The target, a DUF2147 domain-containing protein from Gammaproteobacteria: MALSFKLLALFFAFGAQAADIAGIWKHADKPAWLNVDLQSSVITVQKHNDVPAAEGLTIIKDLSAAPPIWYGKMYAAEQGGYIPVTLQLKDKQTLIVVAADATEILKLTRP

The starting design, a 71-residue minibinder: QEEEEEEEVEEMPEKLQGYANAEELEALLDRVKMSRRRRRRLQRLLRAAPGNPIGLAMVLLLIIWYQIFDP

Structure prediction before any mutation:
């Protein structure tokens, strides 16, 4: 009797957690929109009015959930490679990306 | 420990090859907001290899990176 209920609860909890950061986010300070694609575990540039060539570019990859945060790897162009970052929801409408030295490097809001 | 970089580096420059030539990148640098020091550094990088498609892609990546990840 309780086994079926526990499986159902686990399924709902897993699905809800995976969707917390998904979708389109607006850059807080720039005319840019990013897409968090949890199916592919990447963040891509949806649109950038100042740099249209960025559209479709994967800027963060290997997203993985580690509640209450997410991990990922960001392309660090100065280093020519990927560096680890964390992603944190400050609230349902604000997502920040933090580098290993605790610097906030990206602030996103829901559009 | 260093083996993890090879796949990611190839994908990133490959996506950006052909998007901009040196003249277009100079124009882009003139119109986007960035500090004087950063703009001069990117201009130096651009002028060091203006015909190299990998170098052009790397400069464009730097511009994109600064226009997304830098205040």

The target's site combines nonpolar residues (Val51, Ala53, Ala54, Leu57, Ile59, Met74, Leu106) with Tyr75, Tyr82, His27, His48 and charged residues such as Lys30, Lys61 and Glu78. All structures and binding effects here are computed, not measured.

Each variant is built from, and compared with, the reference: the best design so far. Below, residues belong to the binder unless labelled as the target's.

## Variant 1

Q: Leu61 rests on target Tyr75, Gln67 on target His48 and Val51, and Ile68 on target Ile59. Is p.Leu61Ala/p.Gln67Asn/p.Ile68Leu predicted to be favourable or unfavourable for binding?

A: Neither; it looks neutral, and the reference stays. Ala61 only grazes the target, while Asn67 and Leu68 keep the hydrogen bonds to target His48 and His27. These use the binder's backbone, which probably explains why similar side chains serve.

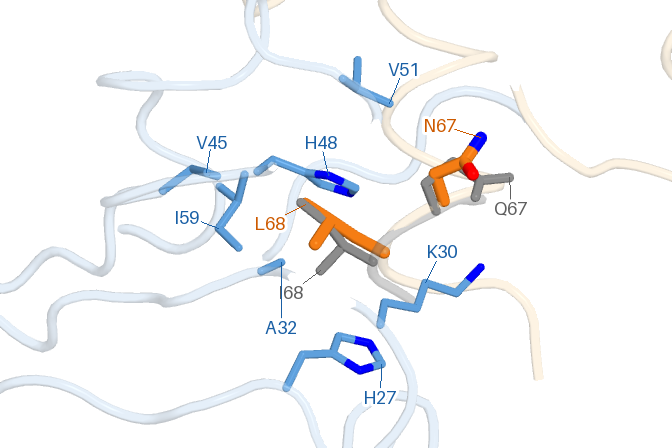
p.Gln67Asn/p.Ile68Leu near target His27, His48 and Ile59, with old side chains gray, new ones orange and target residues blue. Here and below, any dashes link polar atoms that lie close in one sampled model; some don't hold up in repeat predictions, and the text doesn't count them.

## Variant 2

Q: Lys15 touches target Leu57; Ile64, target Val51, Ala54 and Leu57; and Phe69, target Ile59, Met74 and Leu106. Is predicted binding preserved in p.Lys15Glu/p.Ile64Met/p.Phe69Leu?

A: No, it is greatly reduced, and no reliable complex emerges. Reshaping two nonpolar contacts may spoil the fit, though the charge reversal could also contribute.

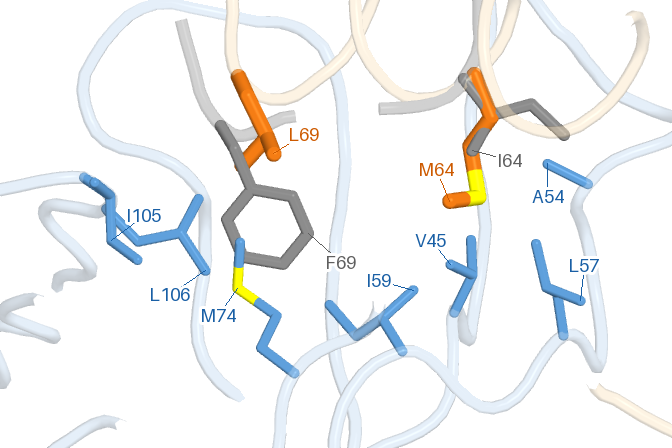
p.Ile64Met/p.Phe69Leu with target Leu57, Ile59 and Met74.

## Variant 3

Q: Tyr19 lies against target Ala53 and Ile68 against target Ile59; Ile63 has no lasting contact. Characterise the computed binding outcome of p.Tyr19Leu/p.Ile63Leu/p.Ile68Asn.

A: Severely impaired binding, with the binder's placement uncertain. Polar Asn68 plausibly suits a nonpolar surface less well than isoleucine or leucine, but its effect is not isolated.

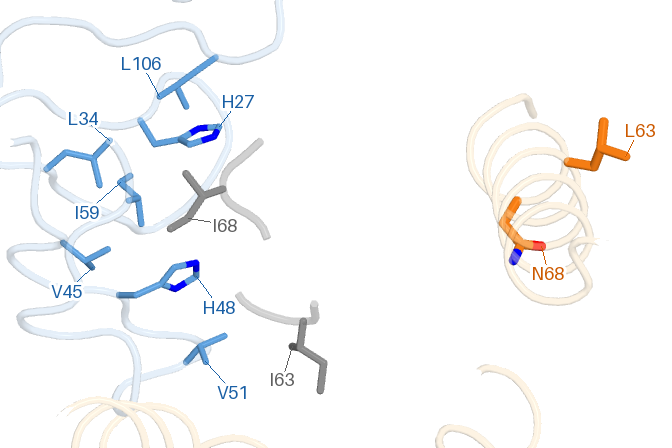
p.Ile63Leu/p.Ile68Asn laid onto the reference's pose, near target His27, Val51 and Ile59.

## Variant 4

Q: Val9 grazes target Tyr82, Leu60 meets target Ala53, and Ile64 covers target Val51, Ala54 and Leu57. Briefly describe the predicted binding consequence of p.Val9Gly/p.Leu60Asn/p.Ile64Gly.

A: Steep decline. The binder cannot be placed with confidence. Likely causes are lost nonpolar surface and glycine's tendency to loosen helices, here helices 1 and 4.

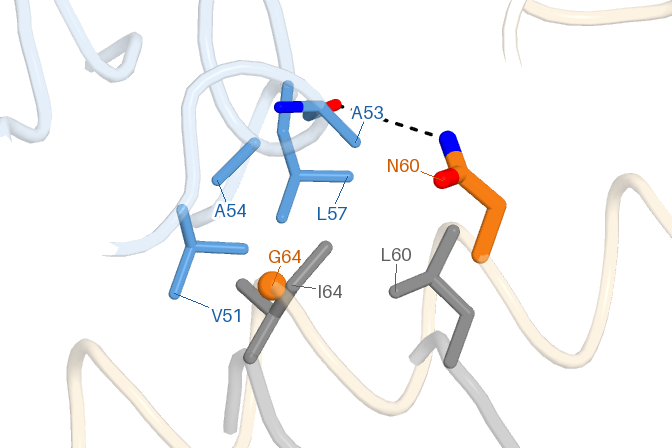
p.Leu60Asn/p.Ile64Gly with target Val51, Ala53, Ala54 and Leu57.

## Variant 5

Q: Leu16, in helix 1, sits against target Leu57. If the binder carried p.Leu16Met, would its modelled binding get stronger?

A: No, it would weaken instead. Met16 only brushes target Ala53 and Leu57, and Leu60 leaves target Ala53. Branched leucine seems to fill this space better than flexible methionine.

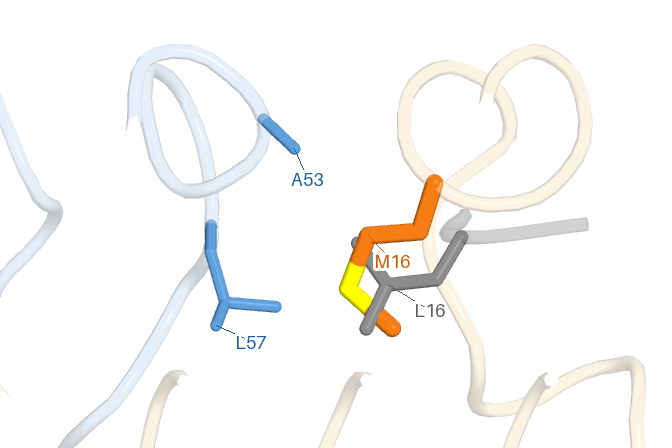
p.Leu16Met beside target Ala53 and Leu57.

## Variant 6

Q: Leu60 touches target Ala53, Ile63 lacks a steady partner, and Phe69, just beyond helix 4, covers target Ile59, Met74 and Leu106. Does p.Leu60Met/p.Ile63Thr/p.Phe69Met cost any predicted binding?

A: Yes, some is lost, and no dependable pose shows why. Removing the Phe69 ring, as in variant 2, is one suspect; threonine's poor fit to helices is another.

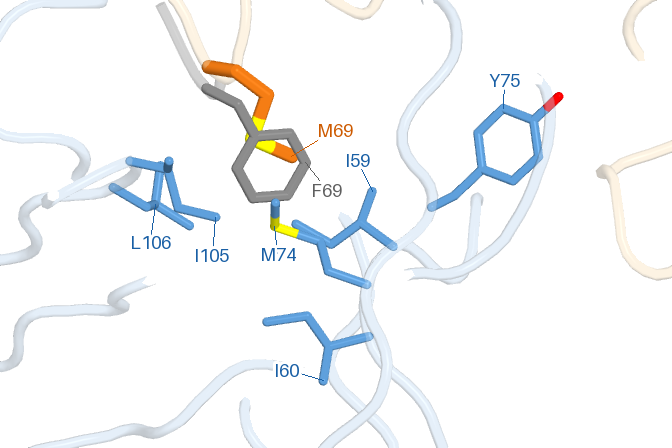
p.Phe69Met among target Ile59, Met74 and Leu106.

## Variant 7

Q: The C-terminal Pro71 makes no consistent target contact. State whether p.Pro71Asn is favourable or unfavourable for predicted binding.

A: Favourable, and this becomes the reference. Asn71 hydrogen-bonds to target Lys30. Its amide offers a polar group that proline's ring lacks, probably helping to secure the tail.

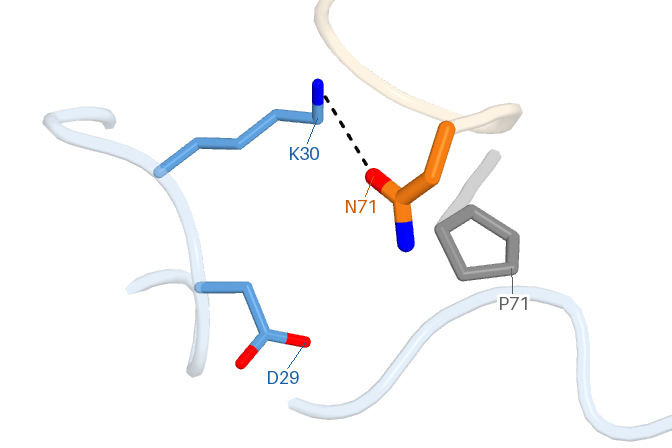
p.Pro71Asn near target Asp29 and Lys30.

## Variant 8

Q: Leu61, in helix 4, leans on target Tyr75. Is computed binding preserved in p.Leu61Phe?

A: No, it is reduced. Phe61 reaches target Leu57, Tyr75 and Ala77, but Leu62 loses target Glu78. In these surroundings, with bulky Trp65 one turn away, the ring may displace its neighbours.

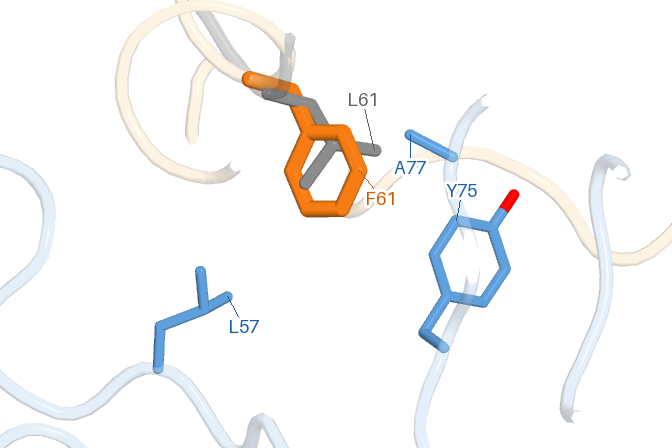
p.Leu61Phe with target Leu57, Tyr75 and Ala77.

## Variant 9

Q: Val9 now has no stable contact, Met12 touches target Tyr75, and Trp65 lies over target Met74, Ala76 and Ala77. Characterise the predicted binding outcome of p.Val9Ala/p.Met12Gln/p.Trp65Met.

A: Improved binding; all three substitutions enter the reference. Ala9 nestles against target Gly81 and Tyr82, its backbone hydrogen-bonding to target Tyr75. Gln12 hydrogen-bonds to target Tyr82, Met65 reaches target Leu57, Ile59, Tyr75 and Ala77, and Glu5 forms a salt bridge with target Lys61. Smaller side chains may let both helices settle closer, though no single substitution can be credited.

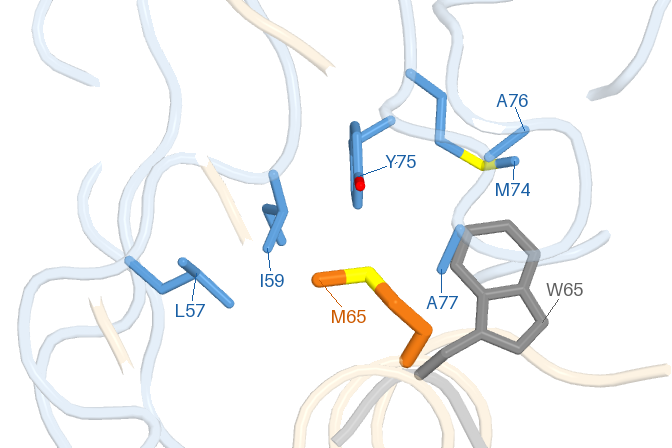
p.Trp65Met among target Leu57, Ile59, Tyr75 and Ala77.

## Variant 10

Q: Lys15 currently lacks a steady partner, Arg41 in helix 3 forms a salt bridge with target Glu78, and Leu62 touches target Ala77 and Glu78. Describe the modelled binding consequence of p.Lys15Gln/p.Arg41Phe/p.Leu62Lys.

A: Improvement. This is the new reference. Gln15 hydrogen-bonds to the backbone of target Ala53 and Glu55, and Lys62 to target Tyr75 and the backbone of target Ala77. Phe41 rests on target Glu78, whose salt bridge passes to Arg37. The added polar contacts plausibly help together.

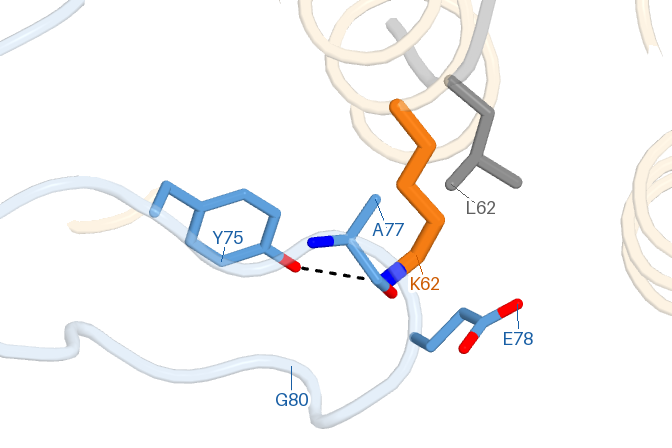
p.Leu62Lys near target Tyr75, Ala77 and Glu78.

## Variant 11

Q: Leu61 still touches target Tyr75. If this reference carried p.Leu61Phe, would predicted binding get stronger?

A: No, it would stay about the same, so Leu61 remains. Phe61 adds contact with target Leu57. Changed neighbours, including the smaller Met65, may accommodate the ring better than in variant 8.

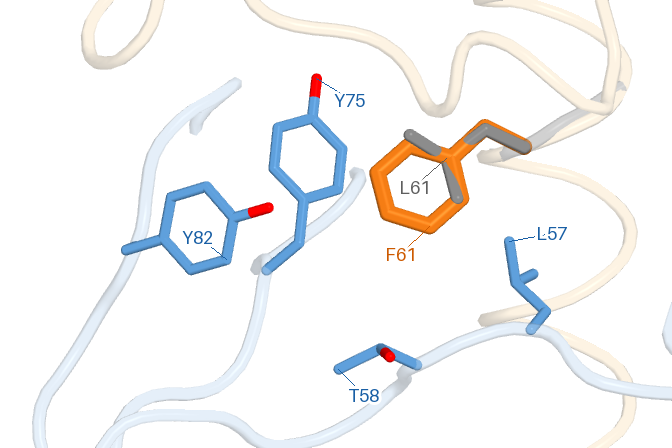
p.Leu61Phe with target Leu57, Thr58, Tyr75 and Tyr82.

## Variant 12

Q: Ala22 (helix 2) and Arg36 (helix 3) have no regular target partners; Leu61 meets target Tyr75. Does p.Ala22Val/p.Arg36Glu/p.Leu61Phe cost any computed binding?

A: No cost; binding holds, and the reference is unchanged. Phe61 again touches target Leu57 and Tyr75. Val22 and Glu36 stay off the interface, presumably why they matter little.

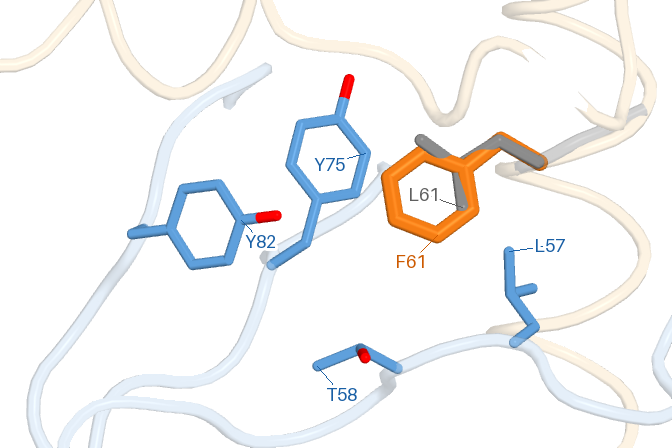
p.Leu61Phe beside target Leu57 and Tyr75.

## Variant 13

Q: Gly18 in helix 1 makes no lasting contact, Arg38 grazes target Glu78, and Leu61 touches target Tyr75. Is p.Gly18Pro/p.Arg38Ser/p.Leu61Phe predicted to be favourable or unfavourable?

A: Strongly unfavourable. Phe61 keeps target Tyr75, while Pro18 and Ser38 make no steady contact. Glu10 and Glu11 gain contacts, but Gln15 loses target Glu55 and Leu57, and Lys62 its bond to target Tyr75. This suggests helix 1 shifts, without revealing which substitution is responsible.

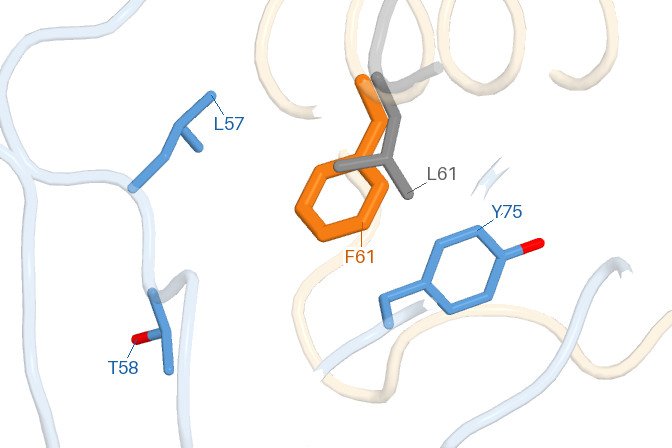
p.Leu61Phe near target Leu57, Thr58 and Tyr75.

## Variant 14

Q: Lys33, in a loop, has no settled target contact. Is predicted binding preserved in p.Lys33Asp?

A: Yes, essentially preserved; the reference stands. Asp33 skims target Lys30, while Asp70 loses its salt bridge to that lysine. The effects may be small or may cancel.

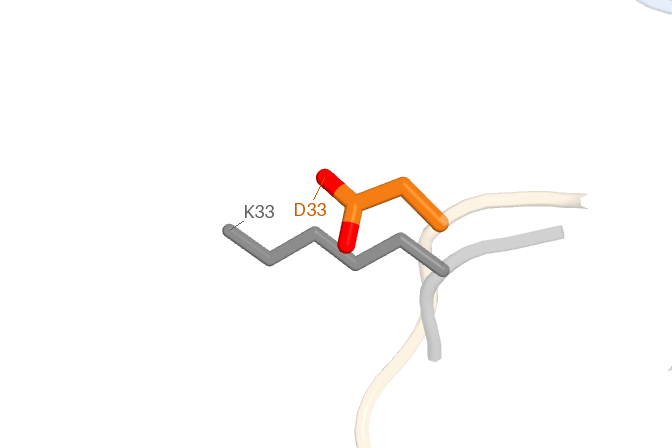
p.Lys33Asp, with no target residue close enough to draw.

## Variant 15

Q: Glu6, in helix 1, does not steadily engage the target. Characterise the modelled binding outcome of p.Glu6Gln.

A: Unchanged binding, and Glu6 is kept. Gln6 finds no partner either, so this charge appears dispensable.

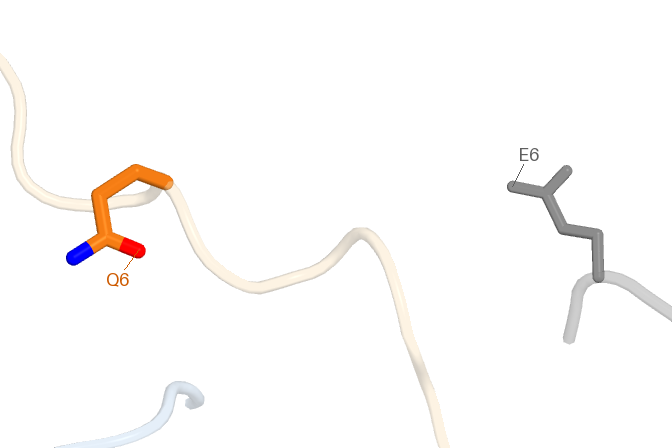
p.Glu6Gln, with the old binder laid onto the new pose and no target residue within drawing range.

## Variant 16

Q: Glu4, in the same helix, also lacks a stable contact. Describe the predicted binding consequence of p.Glu4Thr.

A: None. The reference stays. Thr4 remains off the interface, and although Asp70 no longer sits near like-charged target Asp29, no benefit shows.

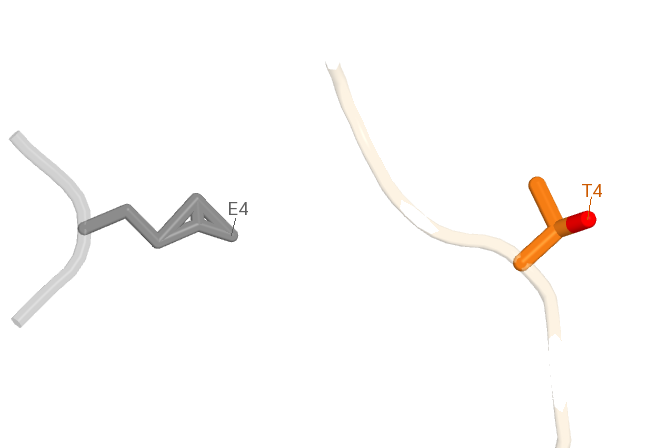
p.Glu4Thr, with the old binder overlaid on the new pose and no target residue near enough to show.

## Variant 17

Q: Pro13, in helix 1, touches target Leu57; Gly18 and Lys33 have no steady partners. If the binder carried p.Pro13Ala/p.Gly18Pro/p.Lys33Asp, would computed binding get stronger?

A: Yes, it would, and this becomes the reference. None of the new residues consistently touches the target. Instead, Glu5 hydrogen-bonds to the backbone of target Tyr82 and Glu8 pairs with target Lys61, while Phe41 leaves target Glu78, and Leu60 and Ile64 leave target Ala53. Moving a proline may reshape helix 1. Pro18 also appears in variant 13, so its effect may depend on the accompanying substitutions.

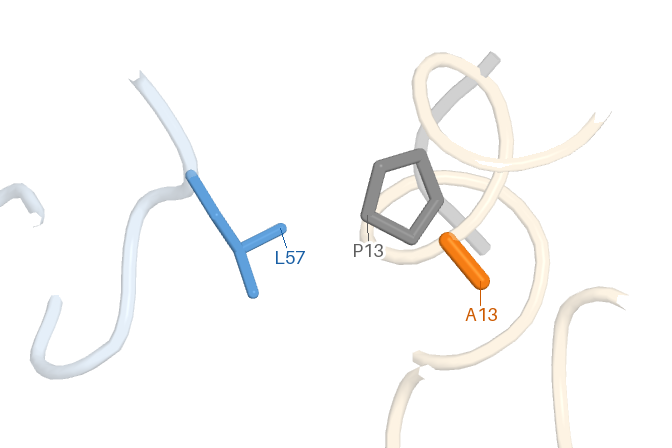
p.Pro13Ala near target Leu57.

## Variant 18

Q: Gln15 touches target Leu57; Met65, target Ile59, Met74 and Tyr75; and Phe69, target Ile59, Ile60, Met74, Ile105 and Leu106. Does p.Gln15Lys/p.Met65Arg/p.Phe69Tyr cost any predicted binding?

A: Yes, a great deal. Lys15 disengages and Arg65 retains only target Tyr75. Tyr69 hydrogen-bonds to the backbone of target Ile59 but loses target Ile60 and Ile105. Glu5, Glu8 and Ala9 lose hydrogen bonds to target Tyr82. A charge and a hydroxyl probably suit this nonpolar patch poorly, though the three substitutions cannot be separated.

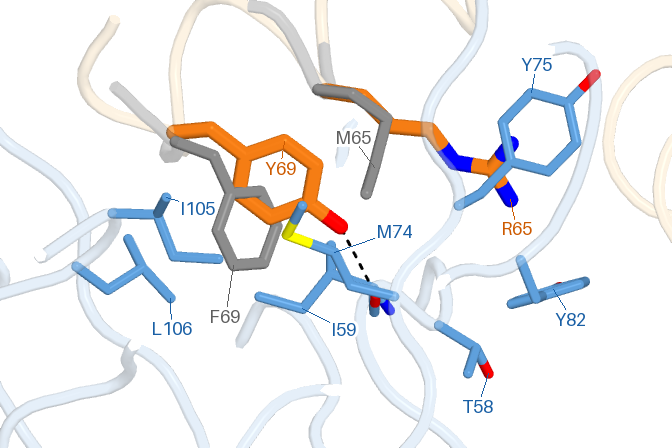
p.Met65Arg/p.Phe69Tyr among target Ile59, Met74, Tyr75 and Leu106.

## What the target wants

The best design is variant 17, predicted to bind far better than the start: QEEEEEEEAEEQAEQLQPYANAEELEALLDRVDMSRRRRRFLQRLLRAAPGNPIGLAMVLLKIIMYQIFDN

It carries the substitutions of variants 7, 9, 10 and 17, and its interface is modelled with confidence.

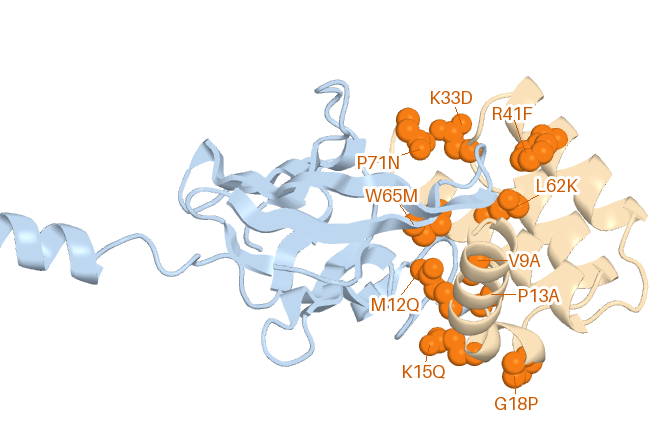
The whole final complex, with the target pale blue, the binder pale orange and side chains that differ from the start as orange spheres.

The predictions favour a nonpolar centre on helix 4 and its tail: Ile64 against target Val51, Ala54 and Leu57, and Met65, Ile68 (or leucine) and Phe69 around target Ile59. Leu16 supplies a branched side chain for target Leu57, and Tyr19 covers target Ala53. Position 61 gains nothing from an aromatic ring.

Around that centre they favour small or polar partners: Ala9 and Gln12 at target Tyr82, Gln15 beside target Leu57, Lys62 at target Tyr75 and Ala77, and asparagine at position 71. Glu8 and Arg37 complement the charges of target Lys61 and Glu78.

They disfavour methionine at 16 and, on evidence from combined substitutions only, glycine at helical contact positions, polar or charged residues in the nonpolar centre, and the tested replacements of Phe69.